The target is 4a-hydroxytetrahydrobiopterin dehydratase from Acidobacteriota.

Target sequence: MTWIEKDNALEREIRTPDFLSAFNLVSRLVAPAEALNHHPDVAFGWGYVRIRLTTHDAGGLTDKDRTLAARIDEAIKPFAG

Starting antibody Fv, with heavy (HC) and light (LC) chains each numbered sequentially: VH: DVQLQESGPSLVKPSQTLSLTCSVTGDSSNLLLWSWIRKFPGNRLEYMGYVLLNGFPEYNPSLKSRISITRDTSKNQYYLDLNSVTTEDTATYYCANLSKGYWGQGTLVTVSA VL: DIVLTQSPATLSVTPGNSVSLSCRASQSVDLLLHWYQQKSHESPRLLIKATDERMSGIPSRFSGSGSGTDFTLSINSVETEDFGMYFCQQAFTDPYTFGGGTKLEIK

Folding the sequences together gives this model.
């Protein structure tokens, strides 16, 4: 499974070759988030990006989280193969 | 409160590089993503690509070999360079922030010998 | 690339009547479908974002609906200022693409 539902959130981790690749992947998340006006929590470092989607004022998952997850999958296809 | 203005030549010869500038005024401090879109004769719109404030670009694959979108944050300007133009590149060119719906007025560029 | 097919190509209407404009996508774009209006000699104006989110300043007679591959822009009680071109645009997959437009004109 690409996205894991955990603690009222959707989570995904992507492995990257290095820190620059991780940073470039995070940069690709900006357009999806802005298009939906819904923004992920992101952590990244050398070799990884971790993405967490939830709707804080709803206290859990909403349709915006699911739409953003699908949009992110489209945006990172070239990285994830 | 945010205004976008395209500038550059209105006539470009085939095989040359089309270069346009988008000048942004007003309070744009929260706007991170700047796009170029063109409208061909016959009302067909084509998304060309964007640049983030940090310089990260993404381009329409159909243009990837010919396009460069860059910025100068000190001037609050965003640039389009399209290499090796043909008459098929004749269009009205717009800069935009699509997330907020801010568009420039558009500038017609004609590619002709 | 995702192809957006708008219908009808031209829609003639008497002011006061209501209309619906169709946009169909060649594959699912989820909810990430936007609607623009463009009048002669003007830049595009964003009306509806993400299927049904009306932008600030857009009259309430404009509304959007749909999901996946079928989307509709509705204009209740068309006013003379509404005549012009209407485009849909998908923001789900790269590159973004636009529909061919519907021309709304006075009957």
């Amino acid at each position: 499974m690409t996205w894991i539902e955990k603690d009222n959130a959707l989570e995904r981790e992507i492995r990257t070759p290095d820190f620059l690749s991780a940073f470039n992947l995070v940069s690709r998340l900006v357009a999806p988030a802005e298009a939906l006006n819904h923004h992920p929590d992101v952590a990244f470092g050398w070799g990884y990006v971790r993405i967490r989607l939830t709707t804080h004022d709803a206290g859990g998952l909403t349709d915006k989280d699911r739409t953003l997850a699908a949009r992110i999958d489209e945006a990172i296809k070239p990285f994830a193969g | 409160d945010v205004q976008l203005q395209e500038s550059g030549p209105s006539l470009v010869k085939p095989s040359q590089t089309l270069s346009l500038t988008c000048s942004v005024t007003g309070d744009s401090s929260n706007l991170l993503l700047w796009s170029w879109i063109r409208k061909f004769p016959g009302n067909r719109l084509e998304y060309m690509g964007y640049v983030l404030l940090n310089g990260f670009p993404e381009y329409n694959p159909s243009l990837k070999s010919r396009i460069s979108i860059t910025r100068d944050t000190s001037k609050n300007q965003y640039y389009l360079d399209l290499n090796s133009v043909t008459t098929e590149d004749t269009a009205t060119y717009y800069c935009a922030n699509l997330s907020k719906g801010y568009w420039g007025q558009g500038t017609l560029v004609t590619v002709s010998a | 690339d995702i192809v957006l097919t708008q219908s009808p190509a031209t829609l003639s209407v008497t002011p006061g009547n209501s209309v619906s404009l169709s946009c169909r996508a060649s594959q699912s774009v989820d909810l990430l479908l936007h609607w623009y209006q463009q009048k002669s000699h003007e830049s595009p104006r964003l009306l509806i974002k993400a299927t049904d989110e009306r932008m600030s300043g857009i009259p309430s007679r404009f509304s959007g609906s749909g999901s996946g591959t079928d989307f509709t822009l509705s204009i209740n009680s068309v006013e003379t200022e509404d005549f012009g071109m209407y485009f849909c645009q998908q923001a789900f997959t790269d590159p973004y693409t636009f529909g061919g437009g519907t021309k709304l004109e006075i009957k």

Every structure and every shift in binding described here is computed, and none has been measured.

Trial 1 makes HC N54T + HC E58I + LC L32F + LC E53N, and predicted binding is reduced. HC Thr54 gains packing on target Leu20, Phe23 and Asn24, plus a hydrogen bond to that asparagine, and LC Phe32 reaches target Pro32. But the salt bridges from HC Glu58 to target Arg28 and from LC Glu53 to target Lys64 disappear, and nearby CDR-H2 packing is partly lost. The charge pairs may be worth more than the new contacts, though this trial cannot apportion the blame.

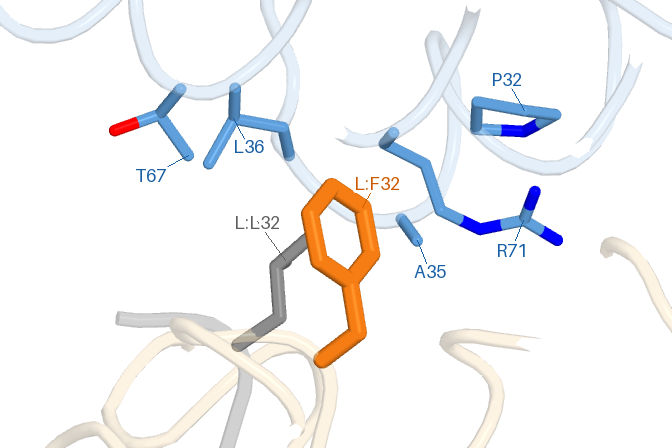
LC L32F beside target Pro32, Ala35, Leu36, Thr67 and Arg71, with the old side chain gray, the new one orange and target residues blue. Throughout, dashed lines are the polar contacts of just the one model drawn; only those that persist from model to model count as bonds in the text.

In trial 2, LC L31D gives a far poorer predicted binder than the starting design, which remains the template. LC Leu31, in CDR-L1, only grazes target Thr67, yet with aspartate there the antibody cannot be placed reliably. A carboxylate may be costly to desolvate at this spot, but so slight a contact hardly explains the size of the drop.

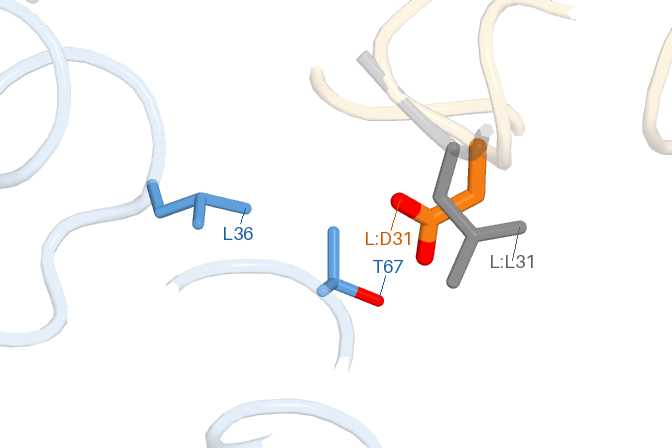
LC L31D with target Leu36 and Thr67.

Trial 3 combines HC L52W + LC L31Q + LC H34P + LC A50D, and predicted affinity is much lower. In the template, HC Leu52 of CDR-H2 rests against target Ser27 and Val30, while the three LC residues brush target Thr67, Ala35 and Leu36, respectively. The variant has no dependable bound structure. Tryptophan could crowd the helix, or proline distort the end of CDR-L1, but neither is tested alone.

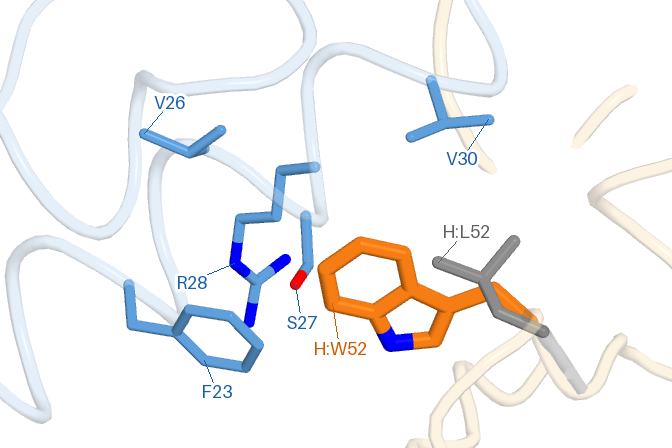
HC L52W laid onto the template's pose, near target Phe23, Val26, Ser27, Arg28 and Val30.

HC L52I + HC E58Y + LC L31F + LC L32V, trial 4, is predicted to impair binding severely. The binding mode is again uncertain, so only the old contacts can guide us. The changes remove the acid that pairs with target Arg28 and shorten LC Leu32, which lies across target Ala35, Leu36, Thr67 and Arg71. Both are plausible costs, as is replacing LC Leu31.

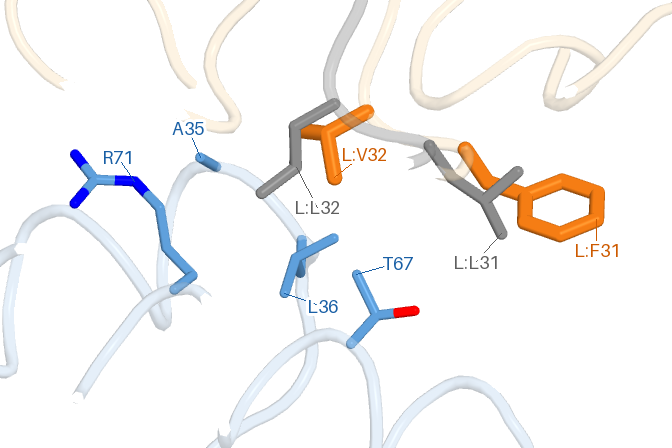
LC L32V + LC L31F with target Ala35, Leu36, Thr67 and Arg71.

With LC T93S in trial 5, predicted binding is essentially unchanged. Serine keeps this CDR-L3 position's hydrogen bond to target Glu74, suggesting that threonine's methyl group is dispensable. HC Leu33 picks up target Val30 without evident benefit, and the template keeps threonine.

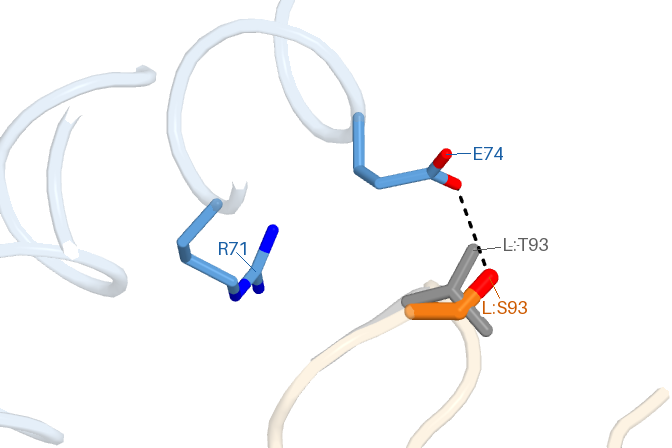
LC T93S with target Arg71 and Glu74.

Trial 6 takes LC L32F alone, and predicted affinity is lower. Phenylalanine covers the same target residues as leucine, Ala35, Leu36, Thr67 and Arg71, and LC Leu31 settles onto target Thr67. The contacts do not explain the loss; perhaps the rigid ring fits less comfortably and offers nothing in return.

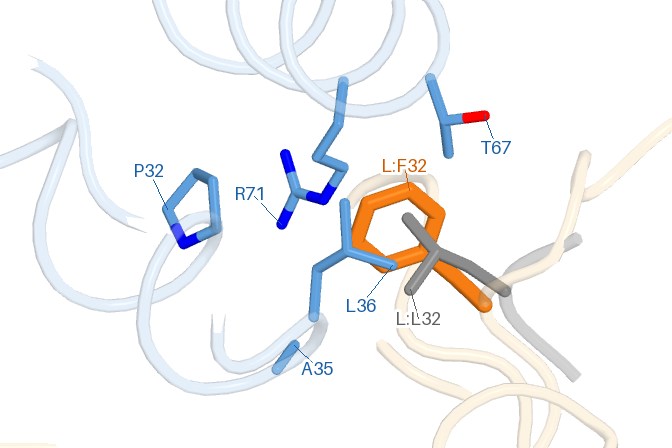
LC L32F among target Pro32, Ala35, Leu36, Thr67 and Arg71.

Trial 7, LC F92I, sharply reduces predicted binding. LC Phe92 in CDR-L3 spreads over target Ala70, Arg71 and Glu74, and its backbone accepts a hydrogen bond from that arginine. With isoleucine, no trustworthy complex emerges. A smaller, β-branched side chain probably cannot replace the ring's broad contact with the helix.

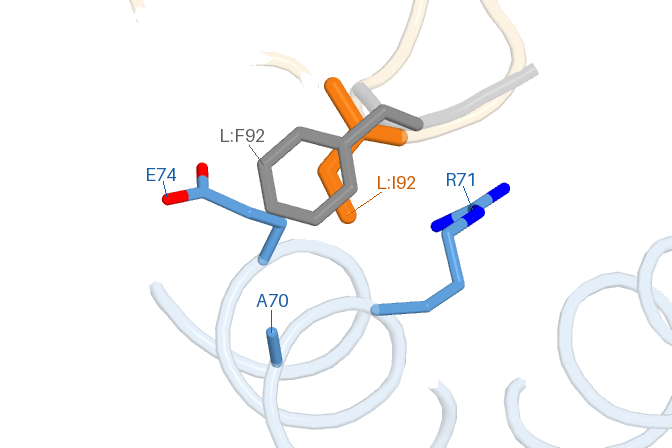
LC F92I with target Ala70, Arg71 and Glu74.

HC L52I, in trial 8, leaves predicted binding about where it was. Isoleucine meets target Ser27 and Val30 just as leucine does, so either aliphatic shape seems to serve. The change is not kept, but it is unlikely to account for trial 4 by itself.

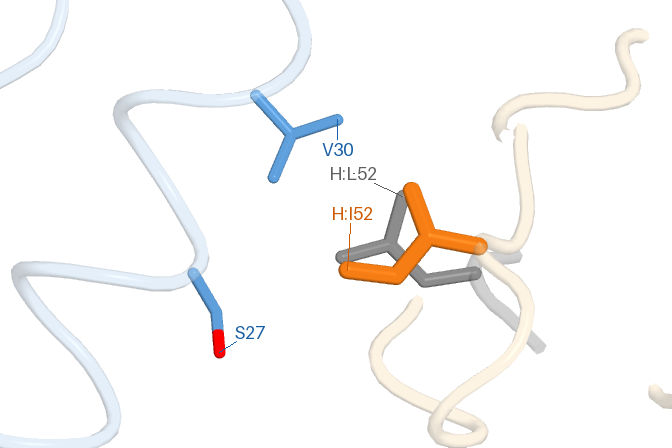
HC L52I with target Ser27 and Val30.

Trial 9 makes LC K49F, and predicted binding is improved. This framework lysine, just before CDR-L2, touches target Ala35 and hydrogen-bonds to the backbone of target Glu34. Phenylalanine gives up that bond but lies along target Ala35, Leu36 and Asn37, where the helix runs into a loop. Covering this patch without having to desolvate a charge is probably the better bargain. The variant becomes the template.

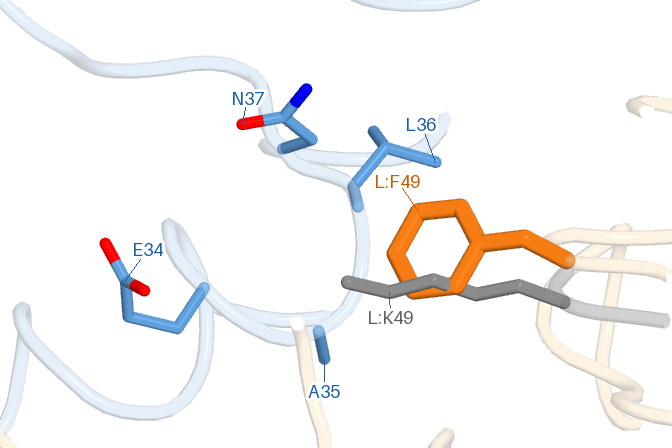
LC K49F with target Glu34, Ala35, Leu36 and Asn37.

In trial 10, HC G101S + LC D30M + LC L32Y + LC A91L yields a better predicted binder. LC Met30 trades aspartate's hydrogen bond to target Thr67 for packing that extends to target Ala70. LC Tyr32 keeps leucine's contacts, adds target Pro32 and hydrogen-bonds to that proline's backbone. LC Leu91 reaches target Ala35 while preserving its own backbone bond to target Arg71. HC Ser101, like the glycine before it, makes no lasting contact.

The surroundings shift too: HC Asn54, LC Leu31 and LC His34 close onto the target, while HC Ser99 lets go of target Glu34 and LC Phe49 of target Ala35. Since phenylalanine at LC 32 was unfavorable, tyrosine's hydroxyl may be what pays for a ring there, but the other changes could equally be carrying it. All four enter the template.

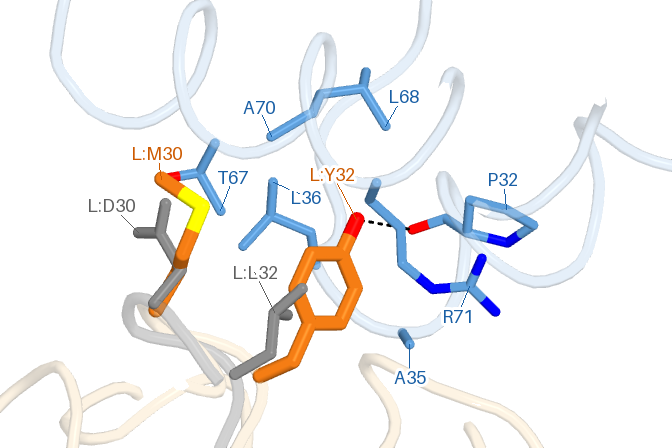
LC L32Y + LC D30M with target Pro32, Ala35, Leu36, Thr67, Ala70 and Arg71.

Trial 11 is HC L31F, and predicted affinity is much the same. Neither side chain at this CDR-H1 position engages the target consistently, so the ring presumably has nothing to work with. The template keeps leucine.

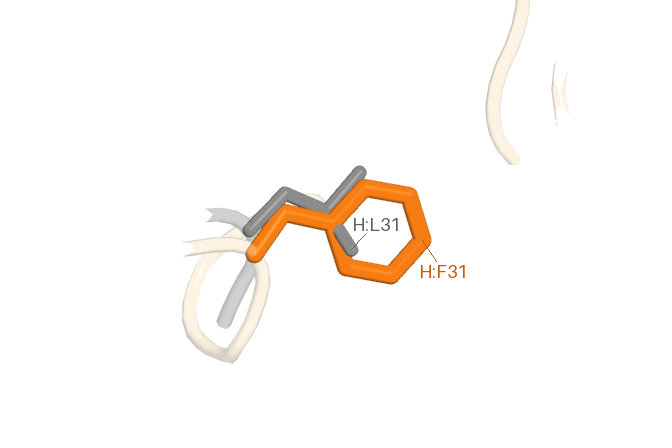
HC L31F, with no target residue near enough to draw.

HC W34R, trial 12, is predicted to improve binding. Neither tryptophan nor arginine holds a contact with the target, but their CDR-H1 neighbors gain some: HC Leu32 now meets target Glu34, and HC Leu33 meets target Val30 and Glu34. The effect looks indirect, perhaps a repositioning of the loop. The arginine is carried forward in the template.

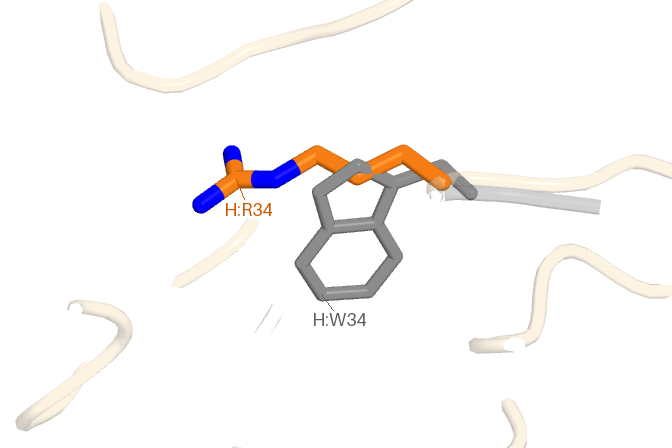
HC W34R, with no target residue close enough to show.

Trial 13 makes LC L91I, and predicted binding is reduced. Isoleucine retains both the contact with target Ala35 and the backbone bond to target Arg71. The losses are elsewhere, as LC Phe92 leaves target Ala70 and HC Tyr50 leaves target Ala31. Branching next to the backbone may nudge CDR-L3 and alter how the antibody sits.

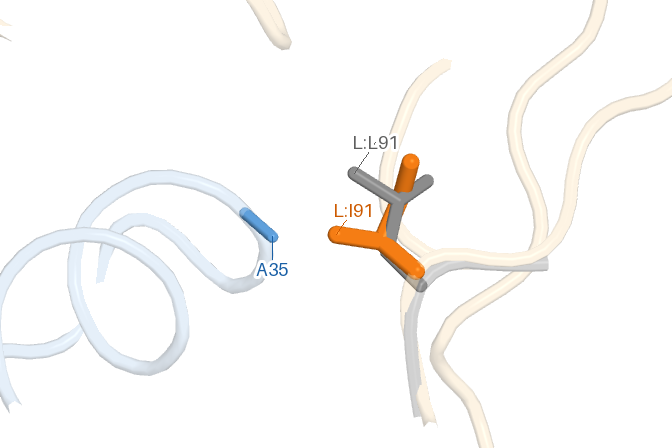
LC L91I with target Ala35.

Trial 14 restores a starting residue with LC L91A, and predicted affinity is lower. The backbone bond to target Arg71 survives, but alanine falls short of target Ala35. LC Ala50 also loses target Leu36, and HC Leu33 loses target Val30. New hydrogen bonds from HC Ser99 and LC His34 to the target backbone evidently do not compensate. This isolates one change from trial 10 and shows that LC Leu91 contributes in the present template.

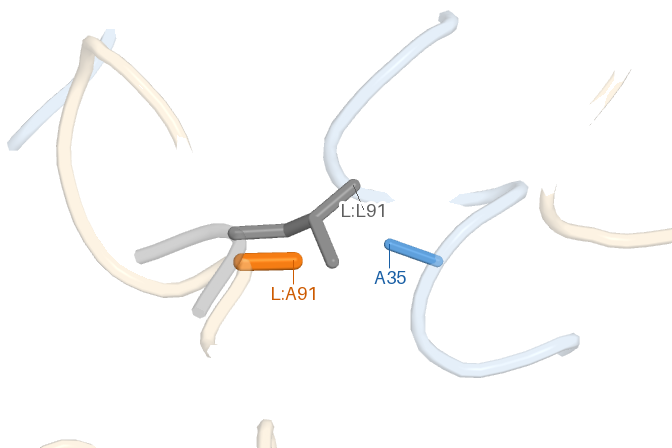
LC L91A with target Ala35.

In trial 15, HC L32D gives a poorer predicted binder. HC Leu32 lies against target Val30 and Glu34. Aspartate gives up the valine and puts its negative charge beside the glutamate, while HC Leu33 also slips off that valine. Repulsion and lost nonpolar contact are the likely causes, and leucine stays.

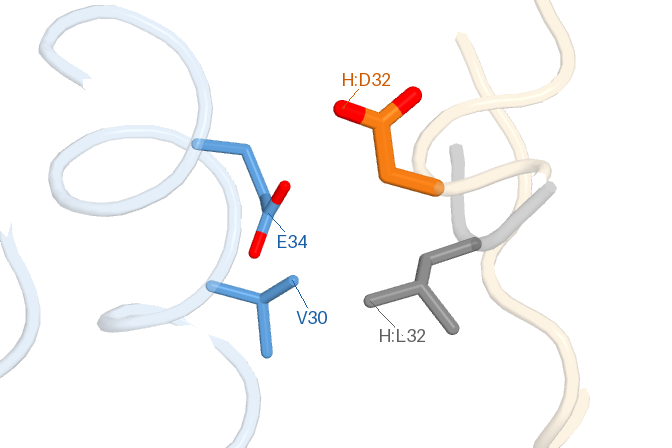
HC L32D with target Val30 and Glu34.

Trial 16 tries LC T93S on the current template, and predicted binding is effectively unchanged. Serine keeps the hydrogen bond to target Glu74 and also nestles against it, with no clear gain. The hydroxyl again seems sufficient, and threonine is retained.

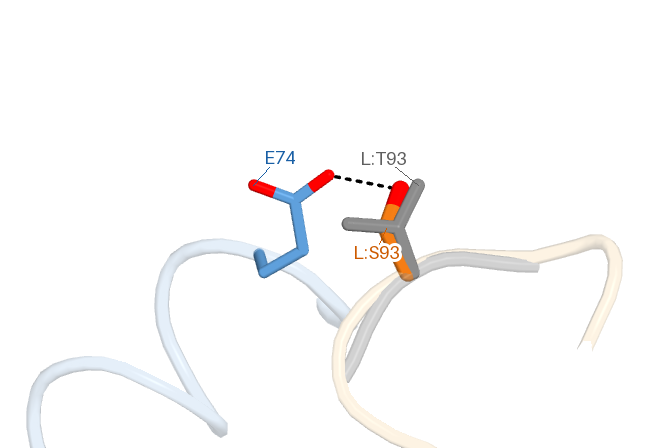
LC T93S with target Glu74.

The best design is that of trial 12, carrying HC W34R + HC G101S + LC D30M + LC L32Y + LC K49F + LC A91L. Its predicted binding is far better than that of the starting design, and its interface is modelled with confidence.

Final sequences: VH: DVQLQESGPSLVKPSQTLSLTCSVTGDSSNLLLRSWIRKFPGNRLEYMGYVLLNGFPEYNPSLKSRISITRDTSKNQYYLDLNSVTTEDTATYYCANLSKSYWGQGTLVTVSA VL: DIVLTQSPATLSVTPGNSVSLSCRASQSVMLYLHWYQQKSHESPRLLIFATDERMSGIPSRFSGSGSGTDFTLSINSVETEDFGMYFCQQLFTDPYTFGGGTKLEIK

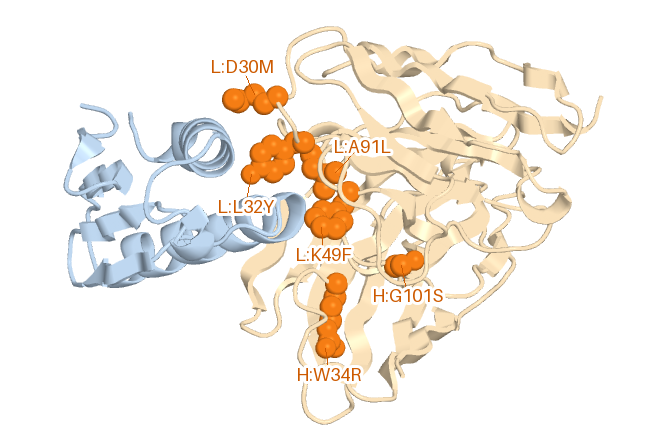
The whole final complex, with the target pale blue, the binder pale orange and side chains that differ from the start as orange spheres.

For this target, the predictions favor well-fitted nonpolar cover over the helices, with polar partners for the charged residues. Around target Pro32, Ala35, Leu36 and Asn37, that means phenylalanine over lysine at LC 49 and leucine over alanine or isoleucine at LC 91. LC Tyr32 and LC Met30 extend the cover to target Thr67 and Ala70, though they are supported only as part of a group. LC 92 favors its aromatic ring against target Ala70, Arg71 and Glu74, with the arginine held by the backbones of LC 91 and LC 92 and by LC Tyr96. Either threonine or serine at LC 93 serves target Glu74.

On the heavy chain, the modelled interface uses HC Leu32 and HC Leu33 over target Val30 and Glu34, apparently helped indirectly by HC Arg34. It takes leucine or isoleucine at HC 52, with the rings of HC Tyr50 and HC Phe56 alongside. HC Glu58, HC Lys100 and LC Glu53 pair with target Arg28, Glu34 and Lys64, respectively, although none of these bridges is tested alone. The predictions argue against aspartate at LC 31 or HC 32, isoleucine at LC 91 or LC 92, phenylalanine at LC 32 and, more tentatively, giving up the salt bridges.